Editing a nanobody against a Pseudanabaena DUF1830 protein

The target is a DUF1830 domain-containing protein from an unclassified Pseudanabaena, or possibly one domain of it: MSKRCLCQYRNLERSVRVVRAASDKNCYIERSVFPQQYFVFWATRDTTLEVFSSLSAHLLLEDRISCDRLEVGEGDRDVF

The starting binder is a 126-residue nanobody: QVQLQESGGGLVAAGGSLRLSCAASGNISSIFTMGWYRQAPGKERELVASIYRSGDIDYADSVKGRFTISRDNAKNTVYLAMASLKPEDTAVYYCAALVIPEGKPYIIDPNSMDYWGQGTQVTVSS

Predicted starting complex, target first:
Amino acid sequence: MSKRCLCQYRNLERSVRVVRAASDKNCYIERSVFPQQYFVFWATRDTTLEVFSSLSAHLLLEDRISCDRLEVGEGDRDVF
Amino acid sequence: QVQLQESGGGLVAAGGSLRLSCAASGNISSIFTMGWYRQAPGKERELVASIYRSGDIDYADSVKGRFTISRDNAKNTVYLAMASLKPEDTAVYYCAALVIPEGKPYIIDPNSMDYWGQGTQVTVSS
């Protein structure tokens, strides 16, 4: 059983990104992330964050990031 | 609720140094960001430096190379080491923190903050 961990993604680009994370087929998160904003969320380590740019009326997949690479900290091991 | 207590402010000559401390207490496990803002008389409050749970650090351009933010996780304390102080650094310095409740996704503007300390005066004489 994968434990959910706290994850973060920061949009370092100069244009909006749309991010999508799905933990199963009935539960997913989709958000617009403007330049320099953080998207902070809870996910299992094996969840993939899909990062899209917007061109006209279309979303273009730019990246797929495993959430274990986005993990910040959890439980009693947190640095704060 | 999170409580923030600043210390270390005072009067210092130009070119001098000070170290500010901010101790956090209360529901500290939910803190995502801590940092320092300052407000001089007649000016808007501005970011000085912030440190994120991830270890990311942001500095205002005006303090880069002179100020260093750091943290001591065992003491739940964040520090601002200020060197090469200038009269224009004179301000009330506020410690601030952003808290993220568990279980919900959030979009966060860079350096947004929920909780604020009472402020500590830093005065740099010429």
């Amino acid at each position: 059983m994968s434990k959910r961990c706290l994850c973060q993604y920061r949009n370092l680009e100069r244009s909006v990104r749309v991010v999508r994370a799905a933990s199963d087929k009935n539960c997913y998160i989709e958000r617009s992330v403007f330049p320099q904003q953080y998207f902070v969320f809870w996910a299992t380590r094996d969840t993939t964050l899909e990062v899209f740019s917007s061109l006209s009326a279309h979303l273009l997949l730019e990246d797929r990031i495993s959430c274990d690479r986005l993990e910040v900290g959890e439980g009693d091991r947190d640095v704060f | 609720q999170v409580q923030l207590q600043e210390s270390g402010g005072g009067l210092v000559a130009a070119g001098g140094s000070l170290r500010l401390s901010c101790a956090a207490s209360g529901n500290i496990s939910s803190i995502f960001t801590m940092g320092w803002y300052r407000q001089a008389p007649g000016k808007e409050r501005e970011l000085v430096a912030s440190i994120y749970r991830s270890g990311d650090i942001d500095y205002a351009d005006s303090v880069k190379g002179r100020f260093t933010i750091s943290r001591d996780n065992a003491k739940n304390t964040v520090y601002l080491a200020m060197a090469s102080l200038k009269p224009e650094d004179t301000a009330v310095y506020y410690c601030a923190a952003l808290v993220i409740p568990e279980g919900k996704p959030y979009i966060i503007d860079p350096n947004s903050m929920d909780y604020w300390g009472q402020g500590t005066q830093v005065t740099v004489s010429s």

The site spans the target's strands, including Q8, R10 and the stretch from Q37 to W42, along with loop residues such as V72 and F80. The nanobody's CDR1 and CDR2 loops meet target Q8 and, with help from the framework, surround target F80. Its CDR3 loop runs alongside the Q37 to W42 stretch, hydrogen bonding backbone to backbone. Residues are numbered sequentially along each chain, without an antibody numbering scheme.

All structures and binding effects here are computed estimates that only experiments could confirm. Each design edits the baseline, meaning the best binder so far, and is compared with it.

1. With T33V+Y52F, the modelled complex seems more loosely bound. In CDR1, T33 makes no lasting contact, and valine only grazes target F80. In CDR2, phenylalanine rests against target Y38 just as tyrosine does. Both edits remove a hydroxyl, but the recognizable loss is elsewhere, in the hydrogen bond from binder D109 to target Q37. The contacts do not say which edit is responsible, and neither is kept.

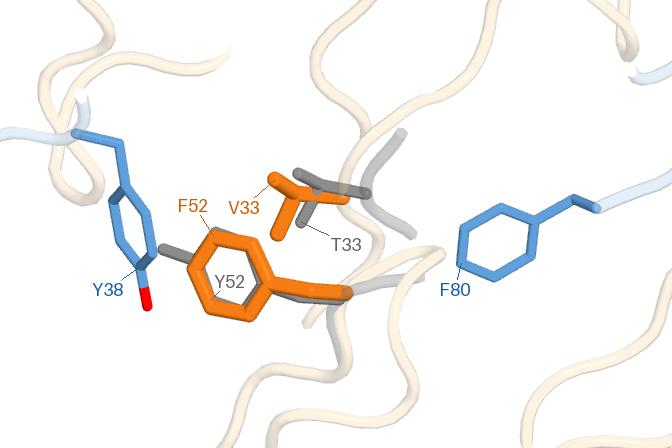
Y52F and T33V are shown with target Y38 and F80, with old side chains in gray, new ones in orange and target residues in blue. The close-ups each come from a single predicted structure, whose polar contacts are dashed; the discussion ignores those that don't recur across predictions.

2. For I28L+P105R+D109A, predicted binding to the target is much lower. No reliable bound arrangement emerges, so only the old contacts can guide us. Binder I28 brushes target F80, P105 sits against target I29 and F39, and D109 hydrogen bonds to target Q37. A long, charged arginine may suit that greasy patch poorly, and alanine cannot make the side-chain hydrogen bond. The baseline stands.

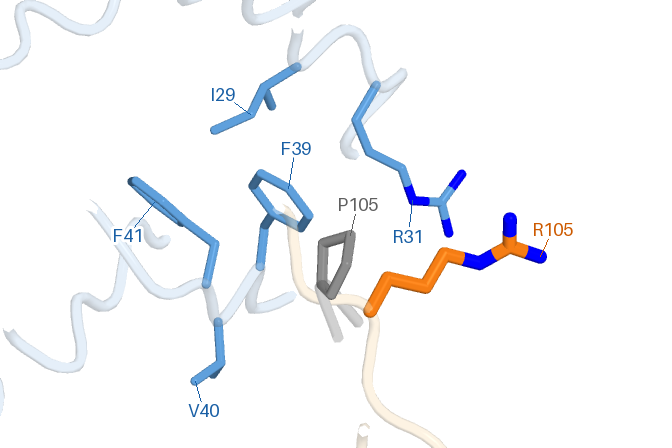
P105R is shown with target I29, R31, F39, V40 and F41.

3. Y52F+D56N in the binder, when compared with the baseline, produces much looser predicted binding. The model cannot place this design with confidence. In the baseline, Y52 leans on target Y38 while D56 hydrogen bonds to target Q8 and Y38. Asparagine removes the charge and turns an acceptor into a donor, which could upset those bonds. Design 1 still docks with Y52F, so suspicion falls on D56N, although it is not tested alone. Both edits are dropped.

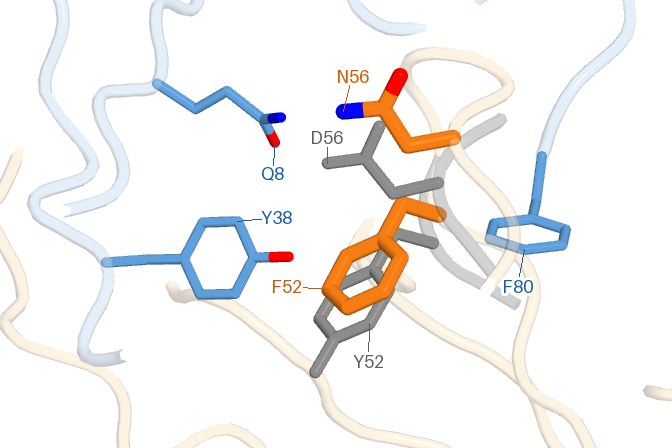
Y52F and D56N are shown with target Q8, Y38 and F80.

4. With R53N+S54A+Y106F, the complex is predicted to be far more loosely bound. Its geometry is too uncertain to read. In CDR2, the long R53 side chain lies against target L6 and V72, and S54 hydrogen bonds to target Q8. Asparagine has less reach, and alanine lacks the hydroxyl. Binder Y106 bonds to target V40 through its backbone, which phenylalanine could in principle still do. The CDR2 edits are thus the likelier cause, and none of the three is kept.

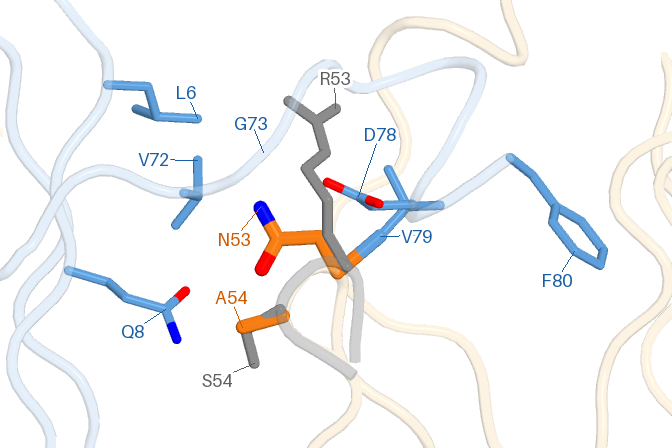
R53N and S54A are shown with target L6, Q8, V72, G73, D78, V79 and F80.

5. For F32V, predicted binding to the target is lower. This single edit is easier to interpret. The CDR1 phenylalanine fits against target Q8 and V40, whereas valine loses both and makes only glancing contact with target L6. Both side chains are hydrophobic, so the position probably needs the reach and broad face of a ring. F32 stays.

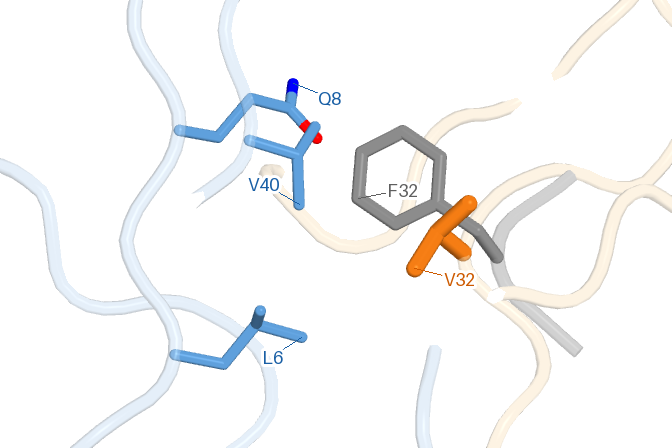
F32V is shown with target L6, Q8 and V40.

6. P105V+D109S, compared with the baseline, produces much looser predicted binding. Locally, little looks amiss: valine keeps proline's contacts with target I29 and F39 and adds F41, while serine preserves the hydrogen bond to target Q37. Binder I100 also gains contact with target V40. However, the salt bridge from binder D58 to target R10 disappears. These CDR3 edits may shift the whole binder at a cost to CDR2, and they are discarded.

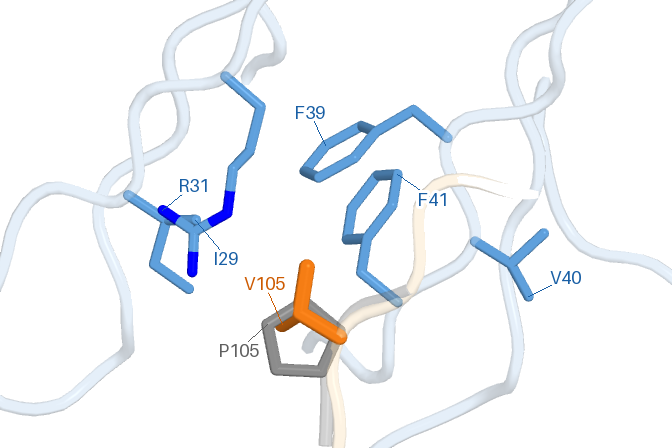
P105V is shown with target I29, R31, F39, V40 and F41.

7. With I28V, the modelled complex seems about as tightly bound as before. The CDR1 isoleucine only skims target F80, and the shorter valine has no persistent partner. Elsewhere, binder I100 picks up target V40. Position 28 appears peripheral enough that trimming a carbon matters little. The baseline is unchanged.

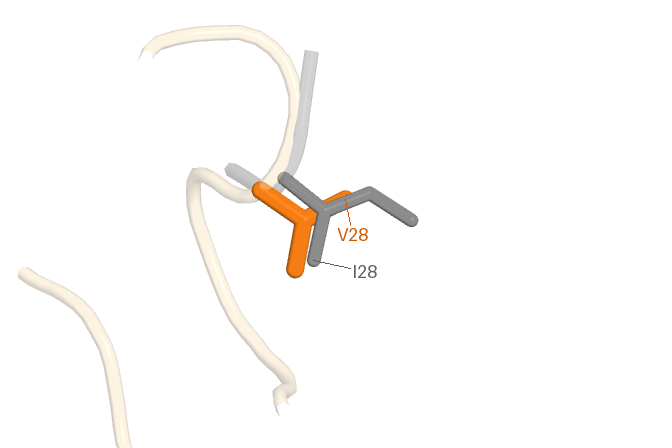
I28V is shown with no target residue close enough to draw.

8. For G103S+P110G, predicted binding to the target is lower. In CDR3, G103 lightly touches target W42 and P110 rests on target Q36 and Q37, but neither replacement holds a contact. Binder I100 gains target V40 and a backbone hydrogen bond to W42, and binder P105 gains target F41. Meanwhile, CDR2 loses the S54 hydrogen bond to target Q8 and the D58 salt bridge to target R10. Altered loop flexibility may be trading valuable polar contacts for less useful ones. The pair is not kept.

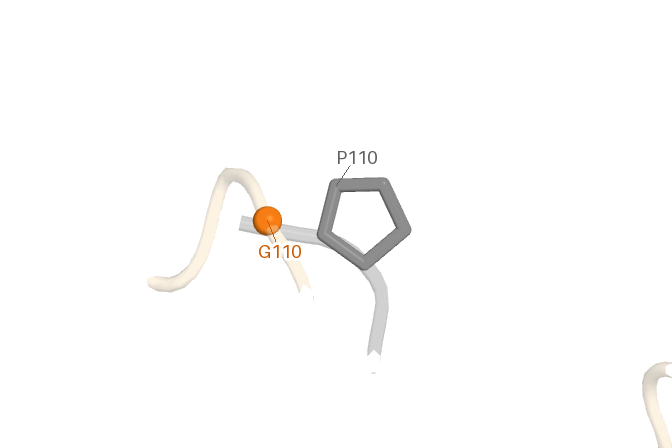
P110G is shown with the old binder laid onto the new pose and no target residue close enough to draw.

9. F32Y+T33V, compared with the baseline, produces tighter predicted binding. Tyrosine keeps an aromatic ring against target V40, adds target L6 and now hydrogen bonds to target Q8. Binder V33 again just grazes target F80. Binder I100 and I108 gain contact with target V40 and Y38 respectively, although D109 lets go of target Q37. A ring with a polar tip plausibly suits this mixed surface, but F32Y is not tested apart from T33V. Both edits enter the new baseline.

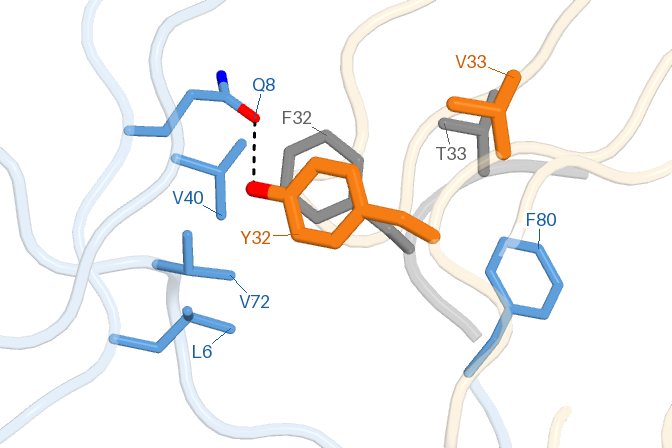
F32Y and T33V are shown with target L6, Q8, V40, V72 and F80.

10. With Y32N+R53N+I100T, the complex is predicted to be far more loosely bound. No dependable docking is found. In the baseline, Y32 engages target L6, Q8 and V40, R53 lies against target L6 and F80, and I100 meets target V40. Each edit puts a smaller polar side chain beside hydrophobic target residues, so the combination probably removes too much packing. The baseline holds.

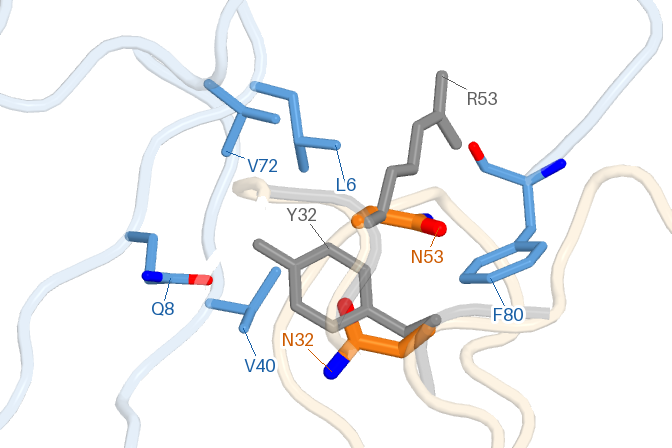
Y32N and R53N are shown with target L6, Q8, V40, V72 and F80, with the variant laid onto the earlier design's pose.

11. For I31V+D56G+P105L, predicted binding to the target is much lower. The binder's placement is again unresolved. Valine shortens the CDR1 side chain that meets target F80. Glycine removes the D56 side chain, which hydrogen bonds to target Q8 and Y38 and nestles against the latter. Leucine adds bulk where P105 meets target I29 and F39. Any of these could contribute, and all are dropped.

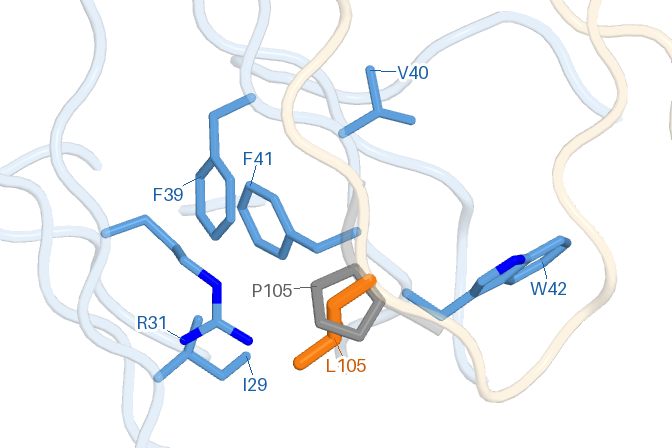
P105L is shown with target I29, R31, F39, V40, F41 and W42.

12. I28V+P101S+P105A, compared with the baseline, produces tighter predicted binding. Position 28 remains marginal, exchanging a faint touch on target D78 for one on F80. Binder P101 has no regular partner, while serine brushes target W42. At position 105, alanine sits against target F41 in place of I29 and F39. Binder I100 moves from target V40 to L6, and binder D56 and I108 lose their packing against target Y38. These contacts do not clearly explain the gain, though removing two prolines may let CDR3 settle more comfortably. All three edits are carried forward.

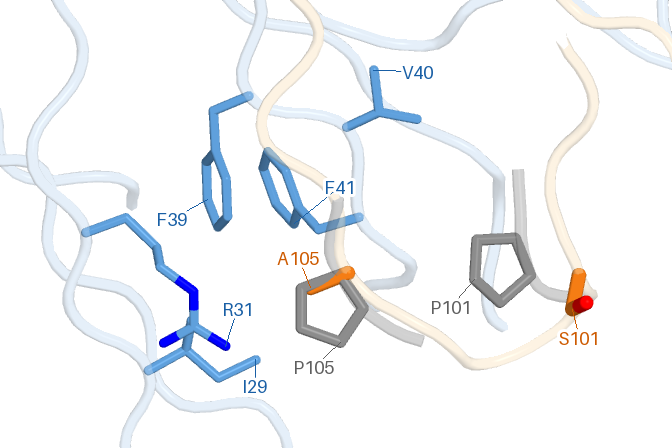
P105A and P101S are shown with target I29, R31, F39, V40 and F41.

13. With I108P, the complex is predicted to be far more loosely bound. The model offers no trustworthy placement. Binder I108 rests against target V40 and forms a backbone hydrogen bond with target Y38. Proline has no amide hydrogen to donate and restricts backbone shape, so it probably disrupts the pairing of CDR3 with the target strand. I108 stays.

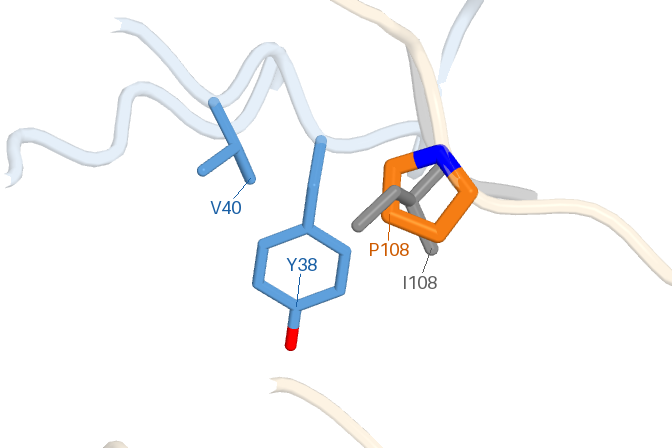
I108P is shown with target Y38 and V40.

14. For Y52F, predicted binding to the target is higher. The ring still lies against target Y38, but its neighbors rearrange. Binder D58 gains a hydrogen bond to Y38, while D56 exchanges its own bond to that residue for packing. Binder Y32 gains target V72, and R53 loses target L6. Removing the hydroxyl may let CDR2 fit better around Y38. Designs 1 and 3 contain this edit with different partners and an earlier baseline, a reminder that a combination says little about each member. Y52F joins the baseline.

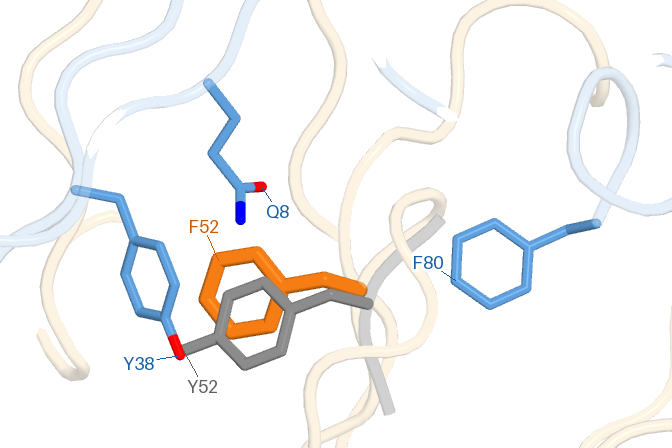
Y52F is shown with target Q8, Y38 and F80.

15. V99T, compared with the baseline, produces roughly equivalent predicted binding. Neither side chain at this CDR3 position keeps contact with the target. Threonine has nearly the shape of valine, and its hydroxyl apparently has little to offer or disturb here. The baseline retains V99.

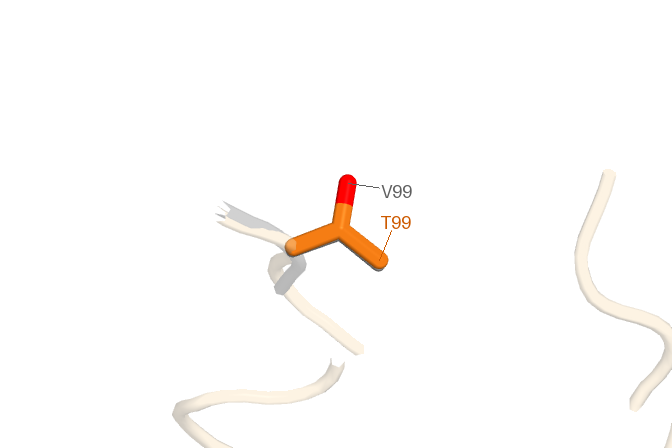
V99T is shown with no target residue close enough to draw.

16. With P110A, the modelled complex seems more loosely bound. In this baseline P110 has no stable target contact, and neither does alanine. Yet binder R53 loses target V72, and the hydrogen bonds from binder D58 to target Y38 and from D109 to target Q37 vanish, while I108 regains packing against Y38. Proline may help by holding CDR3 in shape, which would also fit the result with glycine in design 8. P110 stays.

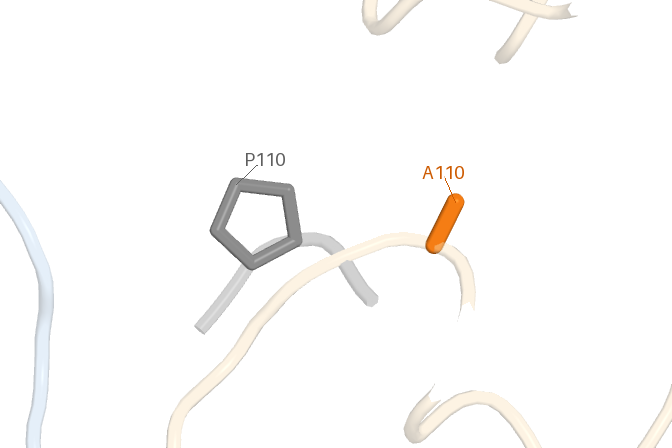
P110A is shown with the old binder laid onto the new pose and no target residue close enough to draw.

17. For Y32V+F52L+I100F, predicted binding to the target is much lower. Binder Y32 contacts target L6, Q8, V40 and V72 and hydrogen bonds to Q8, whereas valine merely skims target L6 and F80. Leucine at 52 still meets target Y38, and phenylalanine at 100 spreads from target L6 onto V40, F41 and W42. Binder I108 gains packing against target Y38, but the D58 bond to Y38 and the D109 bond to target Q37 are lost. Design 5 makes the missing ring at 32 a likely contributor. These edits are not kept.

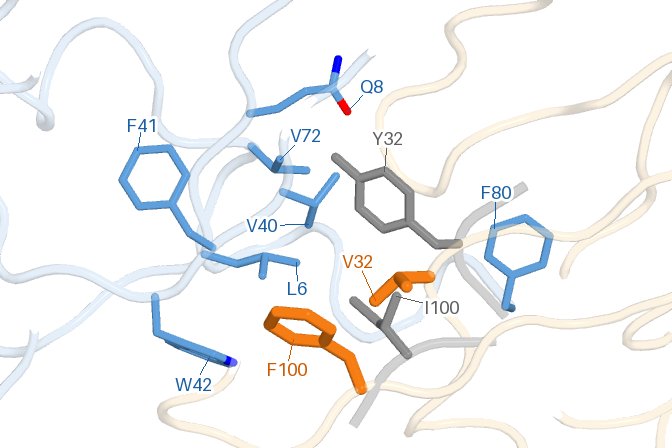
Y32V and I100F are shown with target L6, Q8, V40, F41, W42, V72 and F80.

The best binder overall is design 14, which carries I28V+F32Y+T33V+Y52F+P101S+P105A. It has a confidently modelled interface and is predicted to bind far better than the start: QVQLQESGGGLVAAGGSLRLSCAASGNVSSIYVMGWYRQAPGKERELVASIFRSGDIDYADSVKGRFTISRDNAKNTVYLAMASLKPEDTAVYYCAALVISEGKAYIIDPNSMDYWGQGTQVTVSS

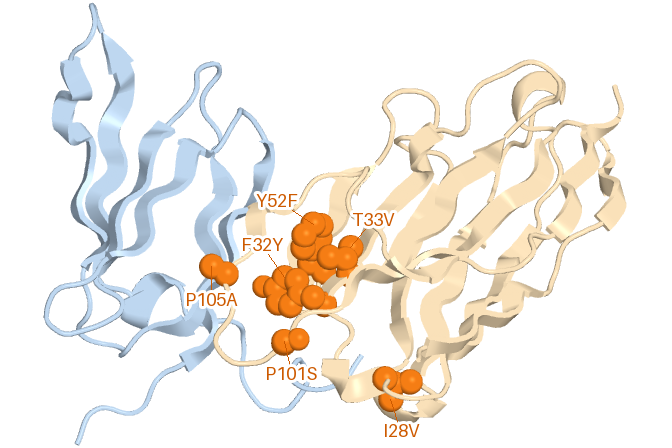
The whole final complex is shown with the target in pale blue, the binder in pale orange and side chains that differ from the start as orange spheres.

For this target, the predictions favor an aromatic ring at binder position 32, with tyrosine able to cover target L6, V40 and V72 while hydrogen bonding to Q8. In CDR2 they favor phenylalanine at 52 against target Y38, and retaining the long R53, the S54 and D56 hydrogen bonds to target Q8, and the D58 salt bridge to target R10. Target F80 is surrounded by binder I31, M34, I51, R53, R71, N73 and V78, although no edit isolates their contributions.

In CDR3, the predictions favor preserving the backbone pairing of Y106 and I108 with target V40 and Y38, and keeping proline at 110. Small alanine at 105, beside target F39 and F41, belongs to the best design, while arginine, valine and leucine appear only in much poorer combinations. Positions 28 and 99 tolerate conservative edits. The predictions argue against proline at 108, a small side chain at 32, and extra CDR3 packing that comes at the expense of CDR2's polar contacts.